Substitutions in a minibinder against a Brachyspira acetyltransferase

Target, a GT family acetyltransferase from Brachyspira, or possibly one domain of it: MEIELIESIDSSNYNEEIIKDSFNIRENWSLKESLNNNKIKKNLYDIKKDNIHIGVCLSWLLEEFTYIEYFAIERKYRCMGYGSAALKKLIKMYDNIILEVVPEDTNDLAYRRVNWYRSLGFYLYNDTYPYPYFLDNGEVTFIDFRLMSSNELTSYEYKKIVNLLHKNIYNLY

Starting design, a 70-residue minibinder: MSEVIEFVLERLKGKGEEDFNEIVNEYIERFGDDPEKIDELGRYAKETGDPQLRSFNIYLRLILRKLYYD

Predicted starting complex, target first:
Amino acid sequence: MEIELIESIDSSNYNEEIIKDSFNIRENWSLKESLNNNKIKKNLYDIKKDNIHIGVCLSWLLEEFTYIEYFAIERKYRCMGYGSAALKKLIKMYDNIILEVVPEDTNDLAYRRVNWYRSLGFYLYNDTYPYPYFLDNGEVTFIDFRLMSSNELTSYEYKKIVNLLHKNIYNLY
Amino acid sequence: MSEVIEFVLERLKGKGEEDFNEIVNEYIERFGDDPEKIDELGRYAKETGDPQLRSFNIYLRLILRKLYYD
């Protein structure tokens, strides 16, 4: 199995379609605008299997941490181990990957998702992570989520990354 | 009125945002991540302008994205 992550030359319509389909995005969202409208560097990768474009990864570089905004394998290529192979390569490419997850005790899907990440070496933090979401009227509310990381965090680093996410990804302050 | 809309409206009666997680779990058990059902609910929420239903729809889409997709 040969999985490669290749820097995307442009924000192709194919990557945008994969993201929109995978994340059920119906709002007027543009990948090109997302890439151009940031103080913080984003990286867009084509995920390829034997030179066939099968998926996409969009990440943010937040100092020594990497936040993955979108990671998706196209539906027809799923359940073939390609997602695991791609994520293993991402773990080697970056110093520390940060994931926001639904708490594992929420339902069977959340349990399986967290354990999939554990099987790849991710650490789960049981502290409540207040995940912000924005209502139509512009108000923000918080959902009880968790963080996971590809390398273990100290208590100081954990608090730092929560602040970095809230400030830079969600613009809370 | 469609099945997904009736399902959601019935469960939202007398509920607040603190109850959304439980309703989402019941939703997933019945409908999974079927994009046609999600779209149908979204269109209805937009048409009616019901603040609670619109908030639930946003919450639901977020949770489904995290559970079914990387």

The target site combines a hydrophobic strand surface (Tyr131, Tyr133, Ile143, Phe145) with Phe23, Leu109 and charged residues such as Arg26, Glu100, Arg113 and Asp136. The starting binder meets it mainly through helix 4 and the C-terminal tail, with support from helices 2 and 3. All structures and binding changes here are computed predictions, not measurements. Each mutant is made from and compared with the reference, the best design at that point. Substitutions are always in the binder, and target residues are marked as such.

With Pro51→Ser in place, predicted binding falls sharply, and the starting design remains the reference. Pro51, in helix 4, has no stable contact with the target, yet the mutant cannot be placed on the site with confidence. Contacts do not explain this; the rigid proline may help set the local shape of the binder.

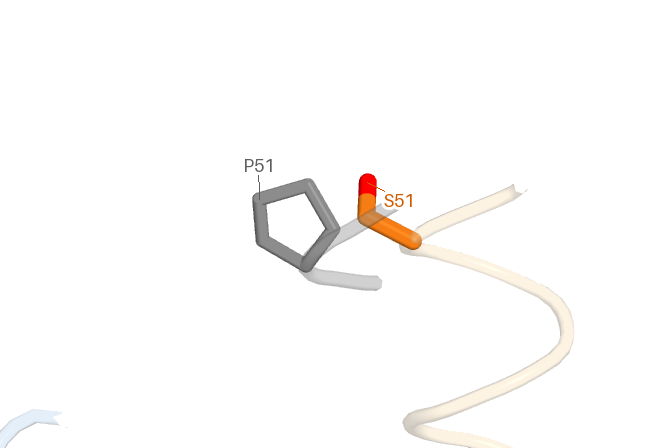
Pro51→Ser, with the old side chain gray and the new one orange; target residues, blue in close-ups, are too distant to appear here. The close-ups each come from a single predicted structure, whose polar contacts are dashed; the discussion ignores those that don't recur across predictions.

The binder with Lys66→His is predicted to underperform the reference and is set aside. Lys66, in helix 4, forms a salt bridge with target Glu100 and lies against target Tyr131 and Phe145. Histidine keeps that packing and hydrogen-bonds to the tyrosine, but this apparently does not repay the loss of the charge pair.

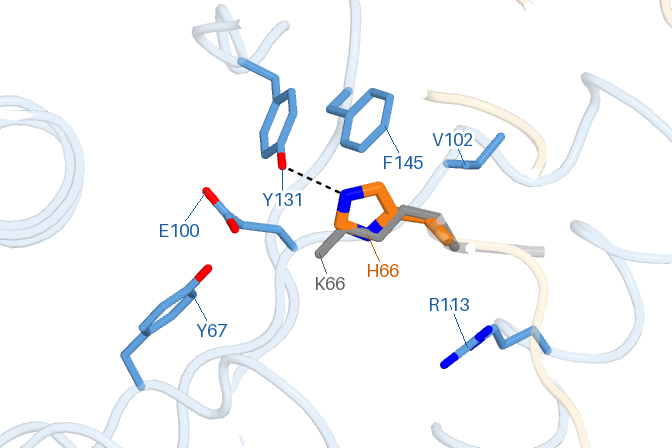
Lys66→His among target Glu100, Tyr131, Phe145 and their neighbours.

With Asp39→Arg + Ser55→Asn + Lys66→Leu + Tyr69→Phe in place, the modelled binder appears to underperform the reference, which stands. Position 39, in helix 3, switches its salt bridge from target Arg26 to target Asp21, while Asn55, in helix 4, gains hydrogen bonds to target Tyr133 and Asp136. Leu66 rests on target Val102 and Phe145 but cannot pair with target Glu100. In the tail, residue 69 leaves target Phe23 for target Ile68, Phe71 and Tyr117. The lost Glu100 pairing recalls the previous mutant, although no single cause is isolated.

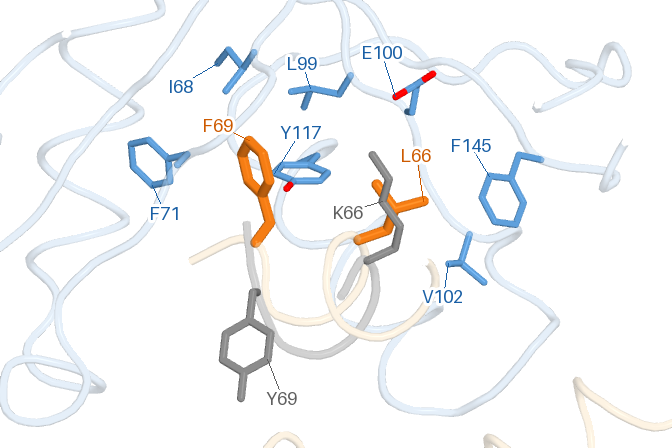
Tyr69→Phe + Lys66→Leu, with target Ile68, Phe71, Glu100, Val102, Tyr117 and Phe145.

The computed affinity conferred by Arg54→Ala trails that of the reference, so arginine stays. From helix 4, Arg54 lies against target Asp136 and forms a salt bridge with it. Alanine, short and uncharged, keeps no lasting contact, suggesting that a long, positive side chain is useful here.

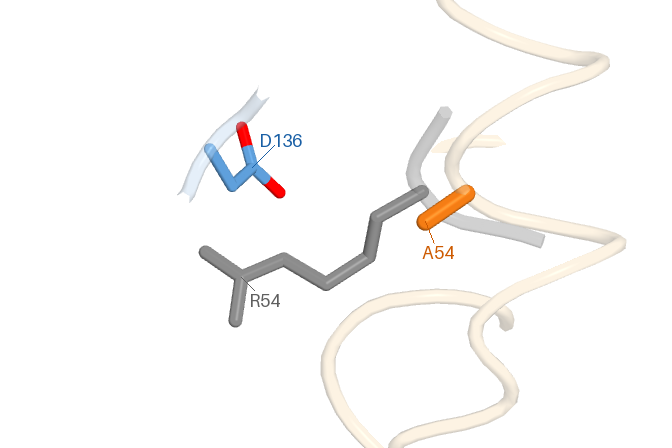
Arg54→Ala beside target Asp136.

Ser55→Asn + Arg61→Met + Arg65→Lys, all in helix 4, is predicted to benefit binding, and this mutant becomes the reference. Ser55 only grazes the target, whereas the longer Asn55 settles against target Leu135 and hydrogen-bonds to the backbone of target Asp136. Met61 and Lys65 give up the arginines' hydrogen bonds to the target backbone at Asn24 and Phe23, respectively, but Lys65 stays against target Phe23 and also reaches target Tyr70. Elsewhere, binder Ile58, Leu62 and Asp70 gain contacts with target Asp136, Phe145 and Tyr117, respectively. The helix may sit better overall, though the credit cannot be divided among the substitutions.

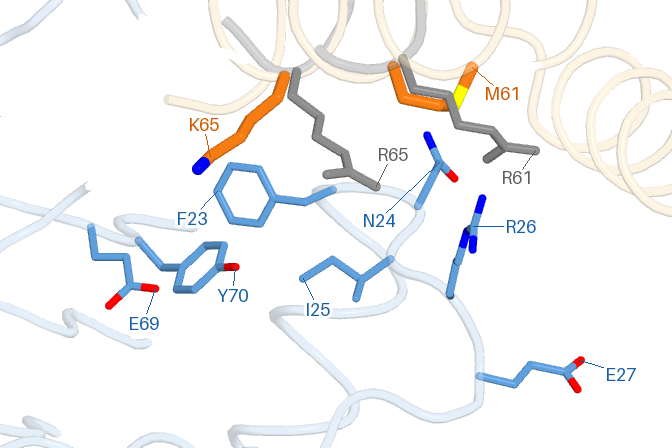
Arg65→Lys + Arg61→Met near target Phe23, Asn24 and Tyr70.

With Ile38→Val + Leu62→Phe + Tyr69→Ser in place, modelled binding falls steeply, and the mutant is dropped. In the reference, Ile38 of helix 3 brushes target Asn24, and Leu62 nestles among target Tyr131, Tyr133, Ile143 and Phe145. Binder Tyr69 contacts target Ser22, Phe23, Arg75 and Arg78, with a hydrogen bond to Arg75. The mutant has no reliable bound arrangement to inspect. Crowding by phenylalanine and loss of the tail's large ring are both plausible causes.

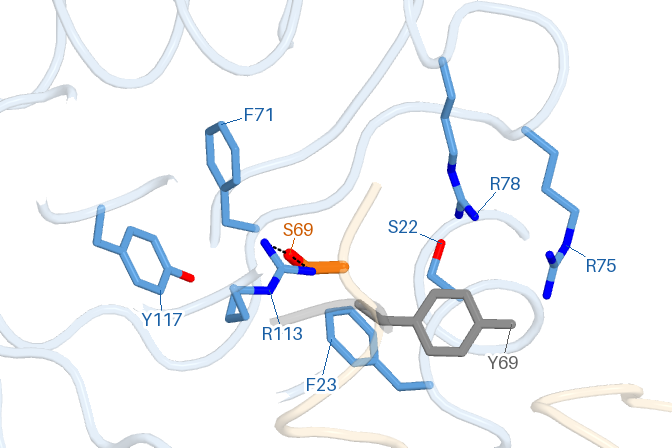
Tyr69→Ser, with target Ser22, Phe23, Arg75 and Arg78 among the residues drawn.

The binder with Asp70→Gln is predicted to outbind the reference and replaces it. Either terminal residue hydrogen-bonds through its backbone to target Tyr117. The new contacts arise elsewhere: binder Asn25 rests against target Asn107, and binder Tyr69 hydrogen-bonds to target Arg78. A neutral amide may suit the vicinity of target Glu69 and Glu100 better than another acidic side chain.

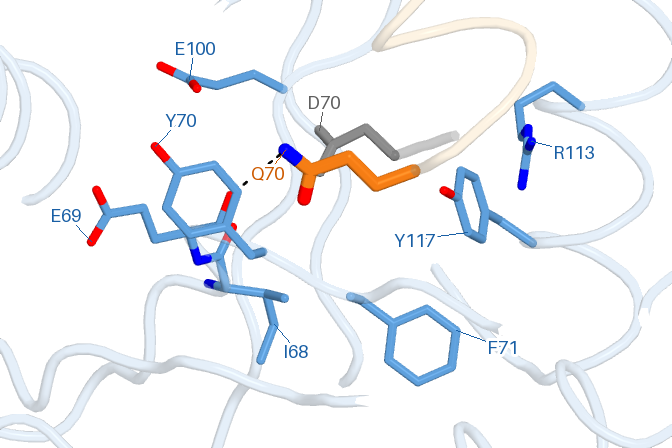
Asp70→Gln near target Glu69, Phe71, Glu100, Arg113 and Tyr117.

With Leu64→Ile in place, the binder appears weaker than the reference in the prediction, so leucine is kept. Leu64, in helix 4, leans on target Phe23. Isoleucine loses this contact, and the bond from binder Tyr69 to target Arg78 also disappears. Because the two side chains are isomers, shape is the likely issue: isoleucine branches nearer the backbone and may not reach the ring as well.

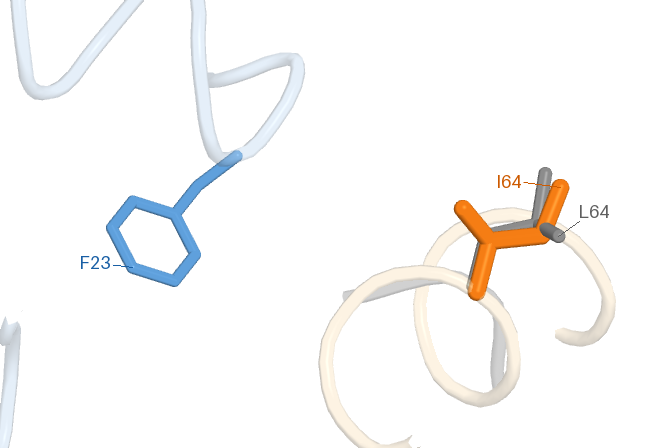
Leu64→Ile beside target Phe23.

The predicted affinity conferred by Asn55→Ser + Tyr59→Phe + Met61→Arg + Gln70→Asp trails that of the reference by a wide margin, and none is retained. Ser55 loses the hydrogen bond to target Asp136, Asp70 loses that to target Tyr117, and binder Tyr69 loses that to target Arg78. Residue 61 shifts from target Phe23 to target Asn24, while Phe59, in helix 4, preserves the tyrosine's packing against target Tyr133 and Ile143. Apart from Phe59, these substitutions undo accepted changes, so the result is consistent with the earlier gains.

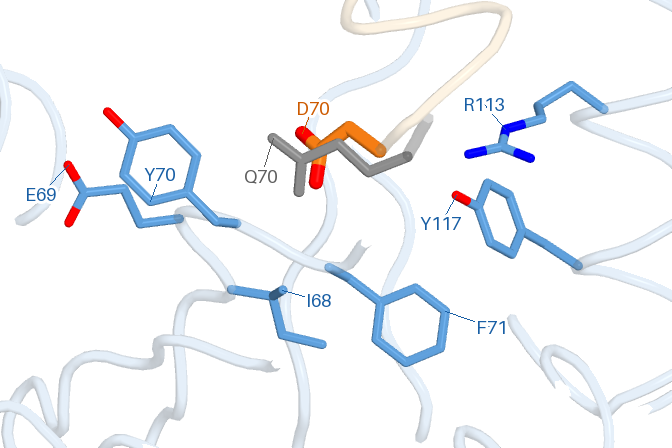
Gln70→Asp near target Ile68, Glu69, Phe71, Arg113 and Tyr117.

Leu62→Arg + Lys65→Arg + Tyr68→Phe is expected to be roughly neutral for binding, leaving the reference unchanged. Arg62 still meets target Tyr131 and Tyr133 but no longer target Ile143 or Phe145. Residue 65 trades packing against target Tyr70 for hydrogen bonds to the target backbone at Phe23 and Asn24 and a salt bridge with target Glu27. In the tail, Phe68 stays on target Leu109 but lacks the backbone bond to target Arg113. With other contacts also shifting, new polar interactions may offset the lost packing.

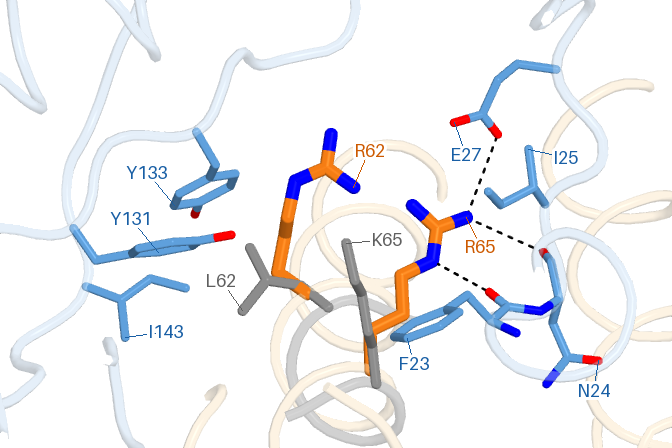
Lys65→Arg + Leu62→Arg, with target Phe23, Asn24, Glu27, Tyr131, Tyr133 and Ile143.

With Leu62→Ile in place, computed binding rises, giving a new reference. Isoleucine touches the same target residues as leucine: Tyr131, Tyr133, Ile143 and Phe145. Binder Ile38 closes on target Asn24, while binder Asn25 and Ile58 lose packing against target Asn107 and Asp136. These contacts do not clearly explain the gain; isoleucine may simply fit the hydrophobic surface more closely.

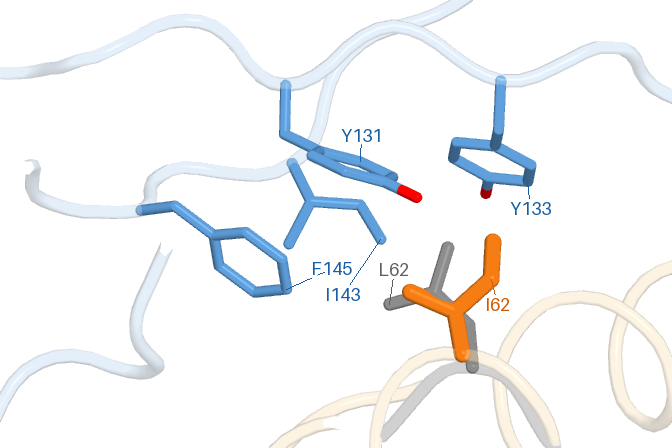
Leu62→Ile among target Tyr131, Tyr133, Ile143 and Phe145.

The binder with Asn21→Thr + Lys66→Met + Tyr69→Leu roughly matches the reference in predicted binding and is not adopted. Position 21, in helix 2, only skims target Thr106 either way. Met66 loses the salt bridge to target Glu100 but keeps lysine's packing and adds target Val102. Leu69 remains on target Phe23, exchanging target Ser22 and Arg78 for target Phe71 and a backbone bond to target Arg113. The salt bridge thus seems dispensable when other contacts compensate.

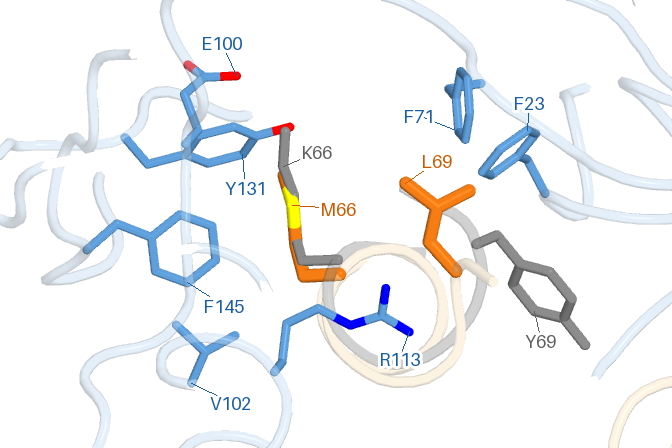
Lys66→Met + Tyr69→Leu, with target Phe23, Phe71, Glu100, Val102 and Arg113.

With Glu17→Leu + Arg54→Lys + Ile58→Thr + Lys66→His in place, the modelled binder appears to outbind the reference, and all four are carried forward. Leu17, in helix 2, keeps contact with target Leu135 and adds target Tyr133, a surface that plausibly prefers a nonpolar side chain to an acid. Lys54 preserves the salt bridge with target Asp136, and Thr58, in helix 4, stays against target Tyr133, to which binder Asn55 gains a backbone hydrogen bond. His66 retains the packing but not the salt bridge at target Glu100. Since Lys66→His alone is unfavourable in the starting design, either its companions outweigh that cost or the altered background tolerates it better.

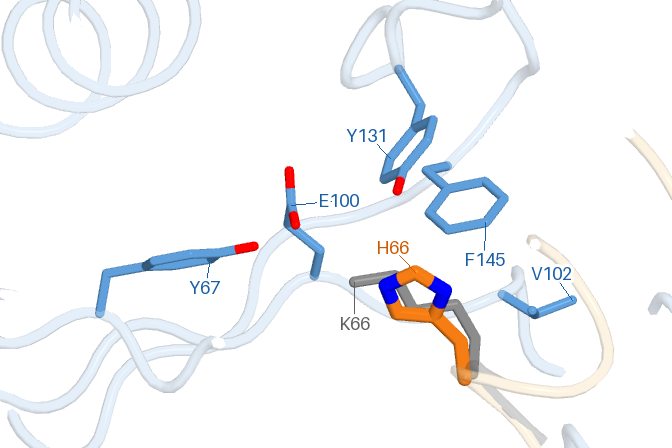
Lys66→His, with target Tyr67, Glu100, Val102, Tyr131 and Phe145.

The expected affinity conferred by Asn21→His about equals that of the reference, so asparagine remains. Asn21 makes only glancing contact with target Thr106, and histidine makes none that persists. This peripheral position seems to contribute little.

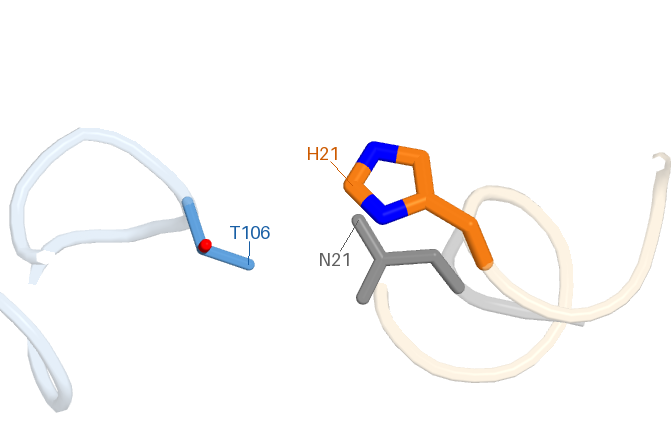
Asn21→His near target Thr106.

Asn21→Thr + Ile28→Gln + Asp33→Trp is predicted to be strongly detrimental to binding, and the reference stands. In helix 2, Asn21 lightly touches target Thr106, and Ile28 target Asn107 and Leu109. Asp33, in the following loop, forms a salt bridge with target Arg75. None of the replacements holds a stable contact. Loss of the charge pair is a plausible cause, although a polar residue at position 28 could also disturb the binder's own packing.

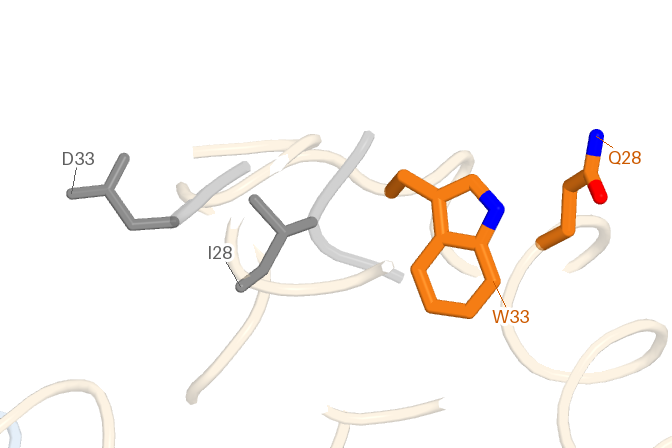
Asp33→Trp + Ile28→Gln, with the old binder overlaid on the new pose and no target residue near enough to draw.

The best design overall carries Glu17→Leu + Arg54→Lys + Ser55→Asn + Ile58→Thr + Arg61→Met + Leu62→Ile + Arg65→Lys + Lys66→His + Asp70→Gln. It is predicted to bind far better than the starting design, with a confidently modelled interface.

Final design: MSEVIEFVLERLKGKGLEDFNEIVNEYIERFGDDPEKIDELGRYAKETGDPQLKNFNTYLMIILKHLYYQ

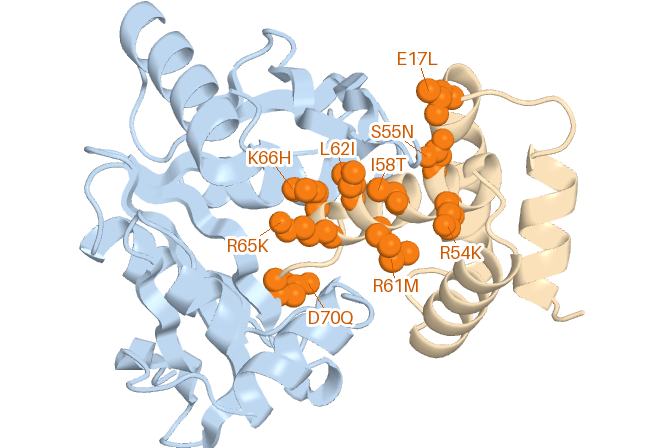
The final complex, with the target pale blue, the binder pale orange and side chains that differ from the start as orange spheres.

Against this target, the predictions favour a binder whose helix 4 covers the hydrophobic strand surface with an aromatic residue at position 59 and aliphatic residues at 62 and 63, while Leu67 meets target Val102, Leu109 and Ala110. Shape matters: single substitutions favour isoleucine over leucine at binder position 62, but the reverse at 64. They also favour a positive side chain over alanine at 54, facing target Asp136, and glutamine over aspartate at 70. Binder position 66 should pack against target Tyr131 and Phe145; a salt bridge from it appears helpful but not essential.

On the weaker evidence of combined substitutions, the predictions favour binder Leu17 and Asn55 beside target Tyr133 and Leu135, Met61 and Lys65 near target Asn24 and Phe23, a large side chain at 69, and Asp33 opposite target Arg75. They argue against serine in place of binder Pro51 and, less certainly, against phenylalanine at 62, serine at 69 and tryptophan at 33.